# A nanobody against the helix and loop of a Tle immunity protein

The surface that this nanobody came to cover had two parts: a helical stretch mixing charged and hydrophobic side chains, and a loop near the start of the chain. It belonged to a Tle cognate immunity protein 4 C-terminal domain-containing protein from Alphaproteobacteria.

Target sequence: MSYWTKLIIDDVNLSLTHLEPFSFECLARDGAAPAAISVRFNDHCFTKALDPEQHSPEDLIRPSYAARTERRVFCRIRYELSFRLPDIIRTLGSKRIASTREGNLVRLELDNGETYAVFFTLRRKGRDHADLFVVSAYPLAPGKKPADTGDMKFDLALAKILRGEKAKFPPRR

Starting nanobody (VHH, 115 residues): QVQLVESGGALVQPGGSLRLSCAASGFTVSSYVMRWYRQAPGKEREWVAGMVPGGGYTSYEDSVKGRFTISRDDARNTVYLQMNSLKPEDTAVYYCNVFLLRDYWGQGTQVTVSS

Predicted complex (target, then binder):
Amino acid sequence: MSYWTKLIIDDVNLSLTHLEPFSFECLARDGAAPAAISVRFNDHCFTKALDPEQHSPEDLIRPSYAARTERRVFCRIRYELSFRLPDIIRTLGSKRIASTREGNLVRLELDNGETYAVFFTLRRKGRDHADLFVVSAYPLAPGKKPADTGDMKFDLALAKILRGEKAKFPPRR
Amino acid sequence: QVQLVESGGALVQPGGSLRLSCAASGFTVSSYVMRWYRQAPGKEREWVAGMVPGGGYTSYEDSVKGRFTISRDDARNTVYLQMNSLKPEDTAVYYCNVFLLRDYWGQGTQVTVSS
């Protein structure tokens, strides 16, 4: 059974296969063995909030079978960028992440000077198992960046979560 | 002007192989997500494979994983779809696609896999 419902936009069945849940292994800092990380994506990775000035109720989509209360419409720009997400997530073990009010943040610089911002949560699921939920992903204008409270390497954040600690970053000034 | 021209479609026997080409002009294939779609008669056009800029990640529809490979030749500004272990269910018109503020499609190339 597919995680996503069929997405038909302008008579084209657009694939969401790249956003199917997956798992990968990552060695936490000072860990004896790799931890499994189960990854899921929010539909915010390819939708935006309904804007009554631009959209009608007929534009609403429900891309998964899970119930939700938010009113969302398809966002082609976010969808196009979302194809980068599996690689960004699978390579987190080598990256630094930041803490923001919207969650942990990893960034990718785009050729047009925009920054692709990827917000995610990380939660302990078991002794050597964490859940990673990609809450949203979208481009930021050149020079714009989210306020953050600092950064750390992902493997350290993972180690903290697996120990039952919060991966809370030191406050910035 | 953006153009996509598919070629390489043919009649093949089940189990056979075929390589499709998508010659692109008006943009650089390595800078955009490049995709193959296919459409069987009376069916919706469906995604088959995609390749991100820089070539770091490729993705495939479940029914073609392990059989089809998307690739790119930057010097020729051309995208390929290598199709192996072809089945009658793969019979369709195959389209190359890019999105640059709107979707661009080629004219398509017919692949027929006889049972």
């Amino acid at each position: 059974m597919s995680y996503w419902t069929k997405l038909i936009i302008d008579d084209v069945n657009l694939s969401l296969t790249h956003l199917e849940p997956f798992s990968f292994e990552c060695l936490a800092r000072d860990g004896a063995a790799p931890a499994a990380i189960s990854v899921r994506f929010n539909d915010h990775c390819f939708t935006k909030a309904l804007d009554p000035e631009q959209h009608s109720p007929e534009d609403l989509i429900r891309p998964s079978y899970a119930a939700r209360t938010e009113r969302r419409v398809f966002c082609r720009i976010r969808y196009e960028l979302s194809f980068r997400l599996p690689d960004i997530i699978r390579t987190l073990g080598s990256k630094r992440i930041a803490s923001t009010r919207e969650g942990n943040l990893v960034r990718l610089e785009l050729d047009n000077g925009e920054t692709y911002a990827v917000f995610f949560t990380l939660r302990r699921k078991g002794r050597d198992h964490a859940d990673l939920f990609v809450v949203s992903a979208y481009p930021l204008a050149p020079g714009k960046k989210p306020a953050d409270t600092g950064d750390m390497k992902f493997d350290l954040a993972l180690a903290k979560i697996l120990r039952g600690e919060k991966a809370k970053f030191p406050p910035r000034r | 002007q953006v153009q996509l021209v598919e070629s390489g479609g043919a009649l093949v026997q089940p189990g056979g192989s075929l390589r499709l080409s998508c010659a692109a002009s008006g943009f650089t294939v390595s800078s955009y997500v490049m995709r193959w779609y296919r459409q069987a008669p009376g069916k919706e056009r469906e995604w088959v494979a995609g390749m991100v800029p820089g070539g770091g990640y490729t993705s495939y529809e479940d029914s073609v994983k392990g059989r089809f490979t998307i690739s790119r030749d930057d010097a020729r500004n051309t995208v390929y779809l290598q199709m192996n272990s072809l089945k009658p269910e793969d019979t369709a018109v195959y389209y190359c696609n890019v999105f640059l503020l709107r979707d661009y499609w080629g004219q398509g190339t017919q692949v027929t896999v006889s049972s």

Residues are numbered sequentially along each chain, without an antibody numbering scheme. At each step, a script made one or two substitutions in the best design so far, the incumbent, and the variant was compared with it. Every gain, loss or lack of change described here was estimated by computation, as was every structure, and none was measured.

## CDR1 and CDR2 along the helix

Step 1 changed the binder's Tyr57 to Ser, in CDR2, and predicted affinity stayed about the same. The starting nanobody could not be placed reliably on the target, and neither could this variant, so there were no contacts to compare. The starting design remained the incumbent.

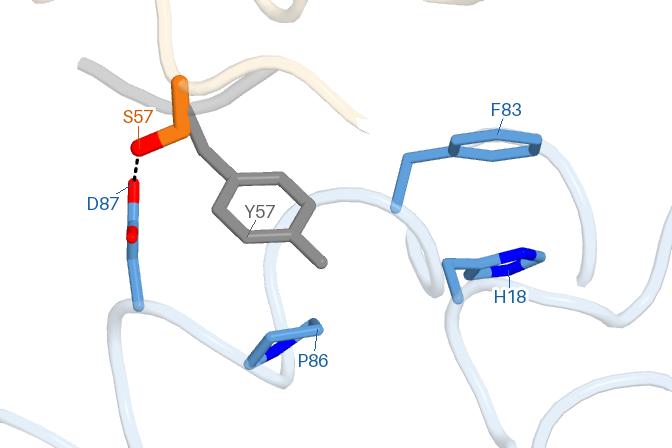
Tyr57 to Ser, with the old side chain in gray, the new one in orange, and the target's His18, Phe83, Pro86 and Asp87 in blue. Dashes in these pictures mark polar contacts in a single prediction; the text goes by what most predictions agree on, which may be fewer bonds.

Step 2, Val33 to Asn in CDR1, was expected to enhance affinity greatly. The binder now took a defined position, with Asn33 hydrogen bonding to both the backbone and the side chain of the target's Glu80. Valine's side chain cannot form such bonds, so the new amide probably supplied an anchor on the helix. This design became the incumbent.

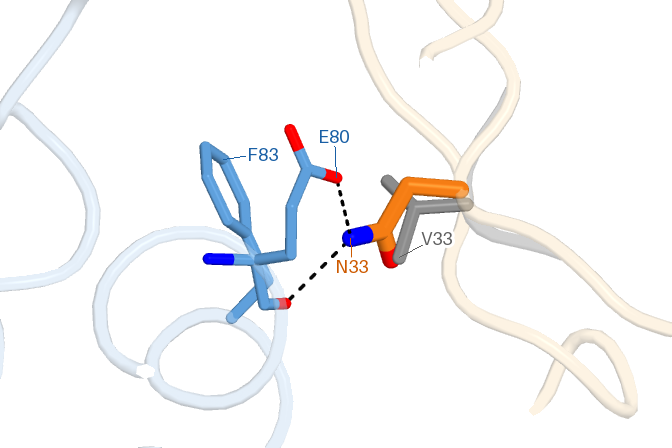
Val33 to Asn, beside the target's Glu80 and Phe83.

Step 3 changed Pro53 to Asp in CDR2, and predicted affinity decreased sharply. Proline had rested against the target's Arg84, and aspartate formed a salt bridge with it. The contacts alone did not explain the loss, though proline's rigidity may have been worth more to the loop than an ion pair competing with water. Pro53 stayed.

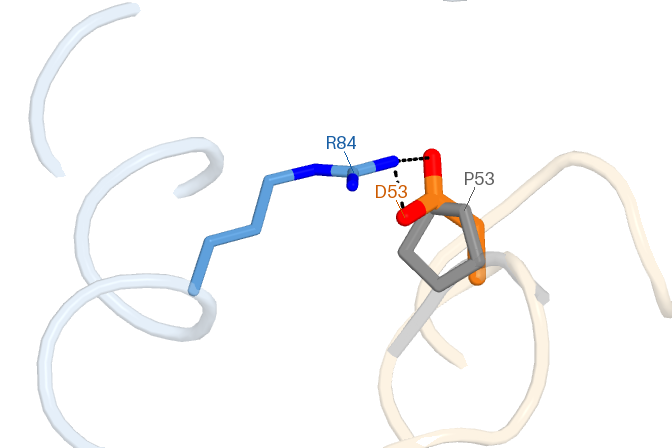
Pro53 to Asp, next to the target's Arg84.

## Around the target's Arg76 and Glu80

Step 4 combined Arg35 to Tyr in CDR1 with Asp103 to Ser in CDR3, and the predicted effect was positive. Arg35 had formed a salt bridge with the target's Glu80 and leaned on its Phe83, but had also held a positive charge close to its Arg76. Tyr35 lay against Glu80 and Phe83 and hydrogen bonded to Glu80, without that repulsion. Ser103 replaced a salt bridge to Arg76 with a hydrogen bond.

Elsewhere, the binder's Tyr37 and Val52 gained contacts with the target's Leu14 and Arg84, respectively, and the backbone of the binder's Trp47 bonded to that of the target's Asn13. Both substitutions were carried forward.

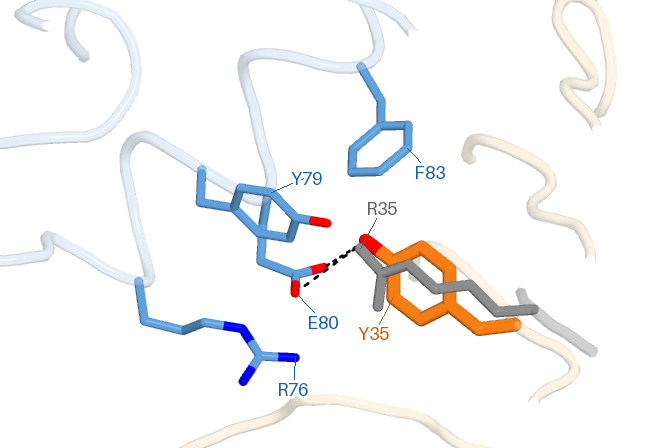
Arg35 to Tyr, among the target's Arg76, Tyr79, Glu80 and Phe83.

Step 5 returned Tyr35 to Arg, and predicted affinity was far lower. With the tyrosine's hold on the target's Glu80 and Phe83 gone, the binder had no dependable placement. Ser103 was still present, so it was not enough by itself, and the previous gain appeared to depend on Tyr35. An uncharged ring probably suited a site so close to the target's Arg76. Tyr35 was kept.

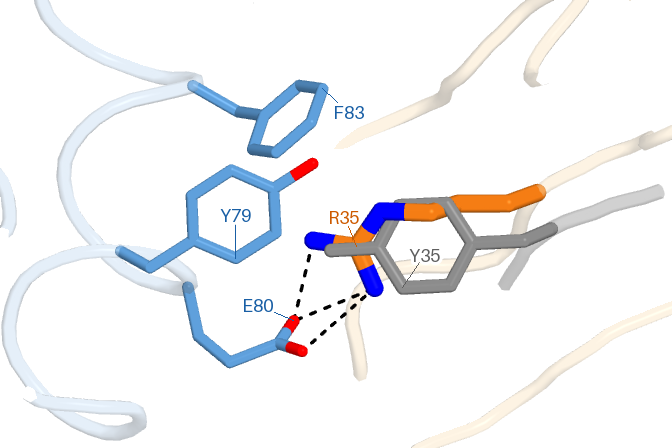
Tyr35 to Arg, with the target's Tyr79, Glu80 and Phe83.

Step 6, Phe99 to Leu in CDR3, was expected to reduce affinity greatly. Phenylalanine had lain against the target's Arg76 and Glu80, whereas the leucine variant found no clear position. Hydrophobicity alone seemed insufficient, perhaps because a flat ring covers those long side chains better than a branched group does. The incumbent stood.

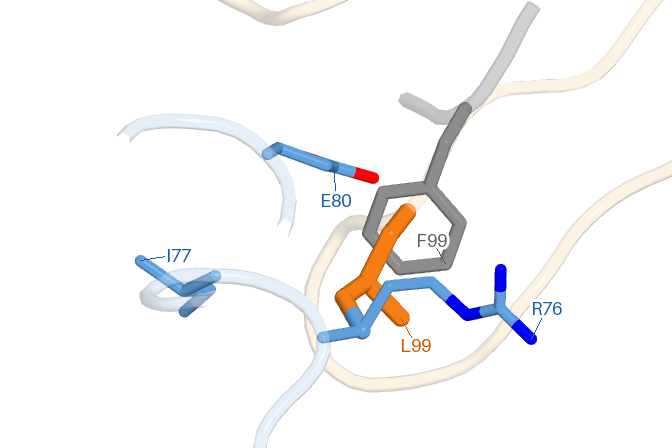
Phe99 to Leu, beside the target's Arg76, Ile77 and Glu80.

Step 7 paired Asn33 to Arg with Asn97 to His, and the predicted effect was strongly negative. In the incumbent, Asn33 bonded to the target's Glu80, while Asn97 in CDR3 only grazed its Arg76. The variant could not be placed with confidence. A long arginine may have been unable to reproduce the amide's bonds, but either substitution could have been responsible, and both were dropped.

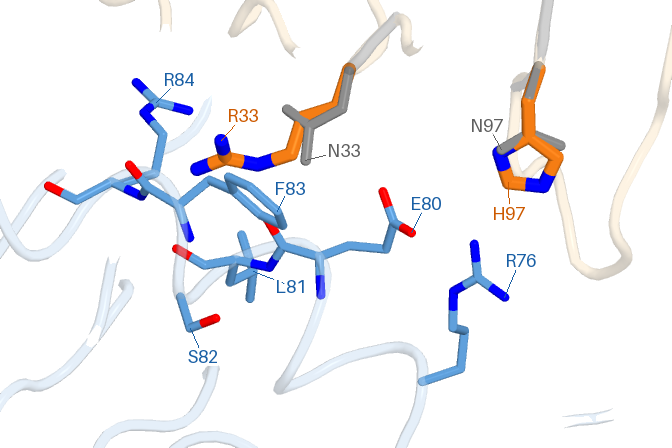
Asn33 to Arg and Asn97 to His, laid onto the earlier design's pose near the target's Arg76, Glu80, Phe83 and Arg84.

## Around the target's Phe83 and Arg84

Step 8 changed Asn33 to Tyr and Val52 to Gln, and predicted affinity decreased steeply. The binder gave up its small amide beside the target's Glu80, along with a valine that had nestled against the target's Phe83 and Arg84. No reliable arrangement emerged. Bulk at the first position and polarity at the second were both plausible causes, and neither substitution was kept.

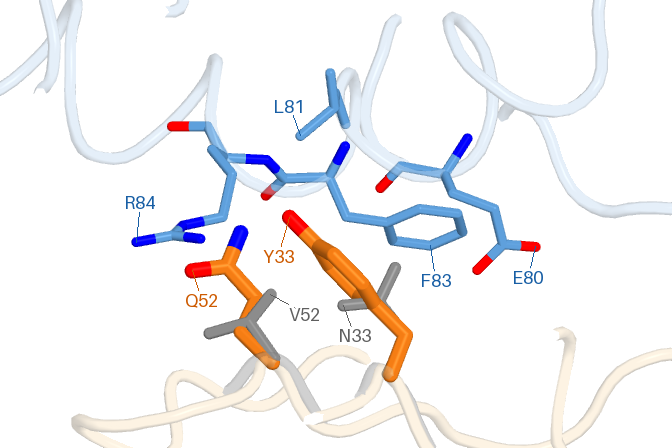
Asn33 to Tyr and Val52 to Gln, laid onto the earlier design's pose by the target's Glu80, Leu81, Phe83 and Arg84.

With Val52 to Glu and Pro53 to Arg in step 9, predicted affinity was much lower. Glu52 formed a salt bridge with the target's Arg84 but lost valine's contact with its Phe83. Position 53 went from brushing Arg84 to brushing the target's Asn112.

The whole binder shifted. Its Tyr57 gained contacts with the target's Arg84 and Asp87, but its Tyr37 left the target's Val12, and its Asn33 touched the target's Glu80 without hydrogen bonding. The new ion pair apparently could not make up for this rearrangement, and the incumbent stayed.

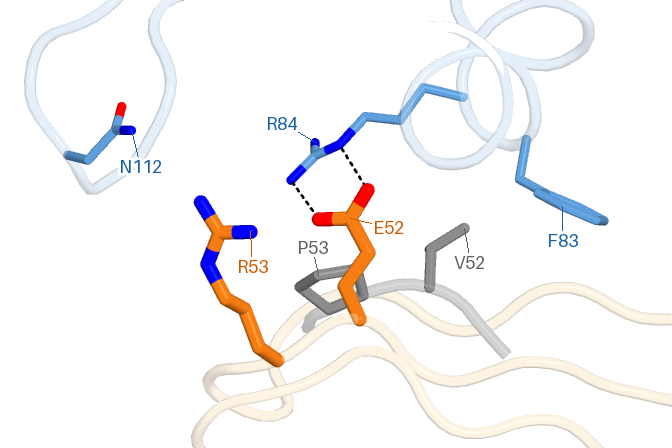
Val52 to Glu and Pro53 to Arg, with the target's Phe83, Arg84 and Asn112.

Step 10, Tyr57 to Leu, left predicted affinity essentially unchanged. Tyrosine had rested on the target's Pro86, and leucine rested on the neighboring Asp87, while the binder's Val52 lost contact with the target's Arg84. The exchange looked roughly even, suggesting that position 57 did not need a ring. The incumbent retained Tyr57.

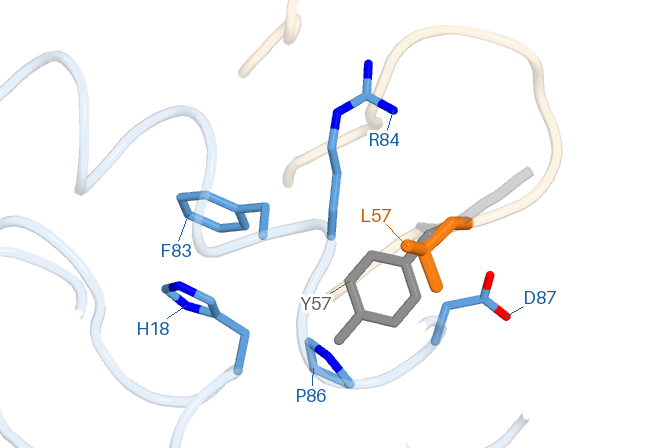
Tyr57 to Leu, near the target's Phe83, Arg84, Pro86 and Asp87.

Step 11 combined Tyr57 to Leu with Ser59 to Ile, a pair expected to reduce affinity greatly. Before, Tyr57 had met the target's Pro86 and Ser59 had just reached its Phe83. Afterward, the binder's position was uncertain. Since Leu57 alone had been neutral, Ile59 was the likelier cause, possibly because its branched side chain needed too much room. The pair was discarded.

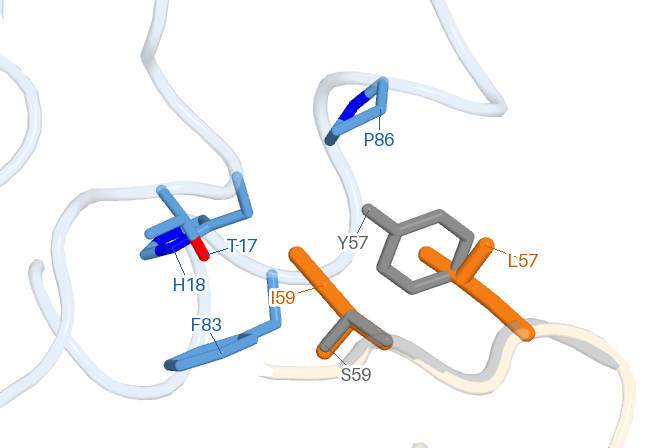
Tyr57 to Leu and Ser59 to Ile, laid onto the earlier design's pose beside the target's Thr17, His18, Phe83 and Pro86.

Step 12 combined Tyr35 to His with Tyr57 to Leu, and predicted affinity increased. His35 kept the hydrogen bond to the target's Glu80 and the contact with its Phe83, though it no longer lay against Glu80. Position 57 again moved from the target's Pro86 to Asp87, and the binder's Val52 again left the target's Arg84.

The binder's Arg45 and Ser59 now pressed on the target's Val12 and Phe83, respectively, and its Asn97 hydrogen bonded to the target's Arg76. Given the neutral result for Leu57 alone, His35 probably drove the gain, its smaller ring perhaps letting neighbors settle closer. Both substitutions entered the incumbent.

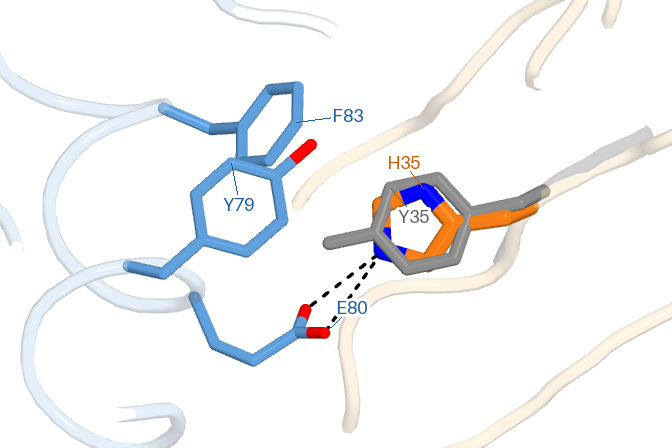
Tyr35 to His, facing the target's Tyr79, Glu80 and Phe83.

## The helical face from Arg76 to Asp87

Step 13 changed Asn33 to Ile and Phe99 to Trp, with a strongly negative predicted effect. Ile33 touched the target's Glu80 without bonding to it, while Trp99 covered the target's Arg76 and Glu80 as phenylalanine had. The binder's Pro53 gained contact with the target's Arg84, and its Ser59 lost the target's Phe83. The missing hydrogen bonds offered the simplest explanation, although tryptophan's bulk could not be excluded. Neither change was kept.

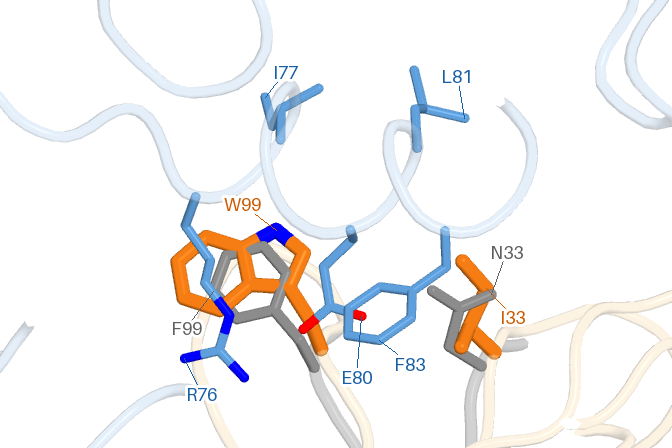
Phe99 to Trp and Asn33 to Ile, along the target's Arg76, Ile77, Glu80, Leu81 and Phe83.

Step 14 changed Ser59 to Arg, and predicted affinity was lower. Serine had sat against the target's Phe83, whereas arginine reached its Pro86 instead. Together with the isoleucine result, this suggested that a small side chain fitted best beside Phe83. Ser59 stayed.

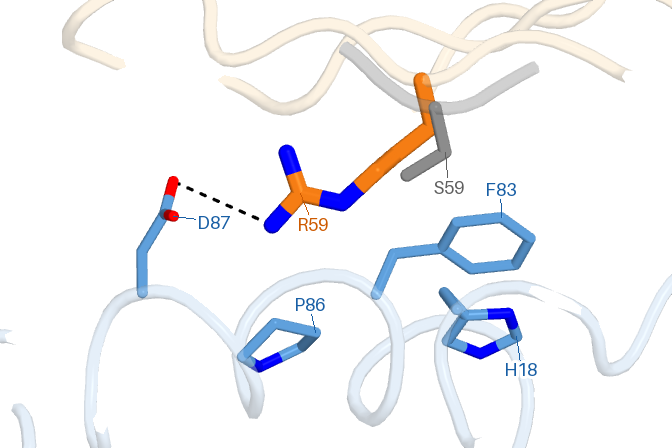
Ser59 to Arg, with the target's His18, Phe83, Pro86 and Asp87.

For Phe99 to Tyr in step 15, the predicted effect was about neutral. Both rings lay against the target's Arg76 and Glu80, and the added hydroxyl made no new bond. The six-membered ring they share was probably what mattered. The incumbent kept Phe99.

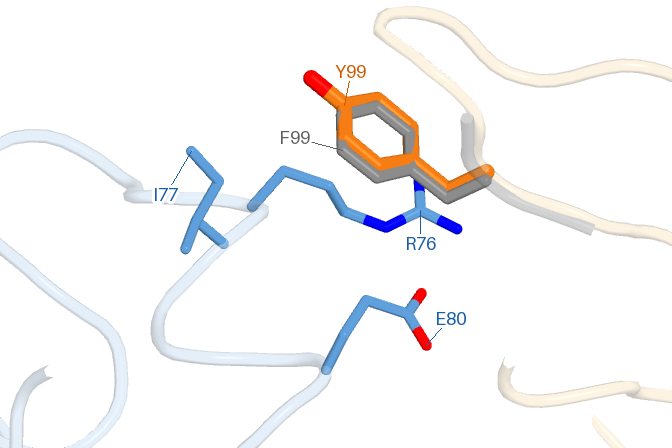
Phe99 to Tyr, against the target's Arg76, Ile77 and Glu80.

Step 16 paired Ser59 to Gly with Phe99 to His, and predicted affinity decreased greatly. Gly59 lost serine's contact with the target's Phe83 and found no lasting replacement, while His99 still met the target's Arg76 and Glu80. Glycine may have loosened the backbone, or the smaller, more polar ring may have covered the helix less well. The effects could not be separated, and both changes were dropped.

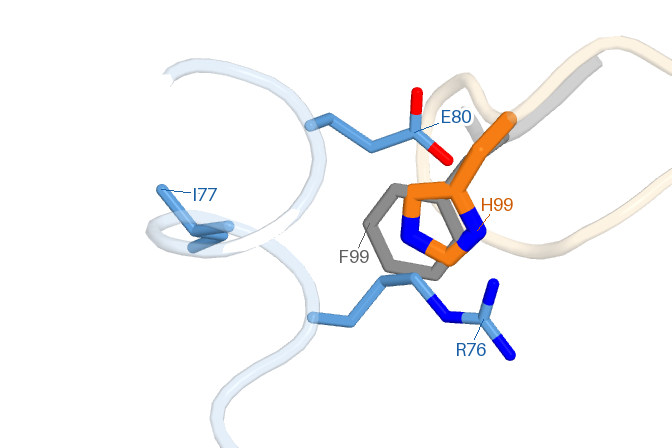
Phe99 to His, by the target's Arg76, Ile77 and Glu80.

Step 17, Asn33 to Ala with Leu57 to Ile, was expected to reduce affinity sharply. Ala33 scarcely reached the target's Glu80, and the hydrogen bonds were gone. Ile57 kept the contact with the target's Asp87 and added its Arg84, which also met the binder's Val52 and bonded to the backbone of the binder's Pro53. Meanwhile, the binder's Glu44, Arg45 and Phe99 came away from the target's Ile8, Val12 and Glu80, respectively. Losing the amide was a plausible cause, though it was not tested alone. The incumbent stood.

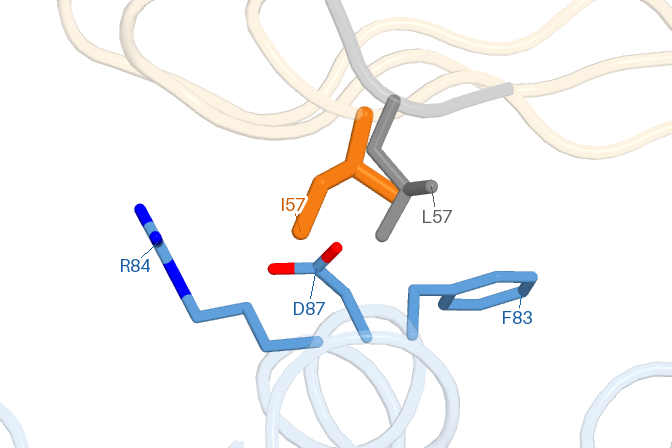
Leu57 to Ile, near the target's Phe83, Arg84 and Asp87.

## The whole interface

The best design was the one from step 12, with a confidently modelled interface and far higher predicted affinity than the start. It carried Val33 to Asn, Arg35 to His, Tyr57 to Leu and Asp103 to Ser.

Final nanobody: QVQLVESGGALVQPGGSLRLSCAASGFTVSSYNMHWYRQAPGKEREWVAGMVPGGGLTSYEDSVKGRFTISRDDARNTVYLQMNSLKPEDTAVYYCNVFLLRSYWGQGTQVTVSS

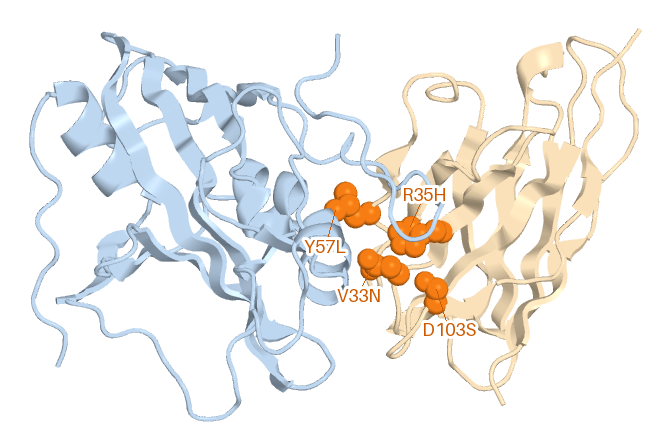
The final complex, with the target in pale blue, the binder in pale orange, and side chains that differ from the start as orange spheres.

The predictions favored a binder organized around the target's Glu80. That meant a short amide at binder position 33 to bond with it, a hydrogen-bonding ring at 35 (histidine ahead of tyrosine), and phenylalanine or tyrosine at 99 to cover both Glu80 and the target's Arg76. The binder's Asn97 and Ser103 added hydrogen bonds to Arg76, though their separate value was not established.

Beside the target's Phe83 and Arg84, the predictions favored a compact CDR2, with serine at 59 and proline at 53. Val52 also remained, but was only ever replaced alongside another residue, and position 57 accepted tyrosine or leucine. The binder's framework residues Tyr37, Glu44, Arg45, Trp47 and Trp105, never varied, held the target's N-terminal loop through packing, backbone hydrogen bonds to its Asn13 and a salt bridge to its Lys6.

The changes to avoid, by these predictions, were arginine at binder position 35, leucine at 99, bulk at 59 and loss of the amide at 33. Adding an acid opposite the target's Arg84 also looked unpromising: both variants that formed that salt bridge had much lower predicted affinity.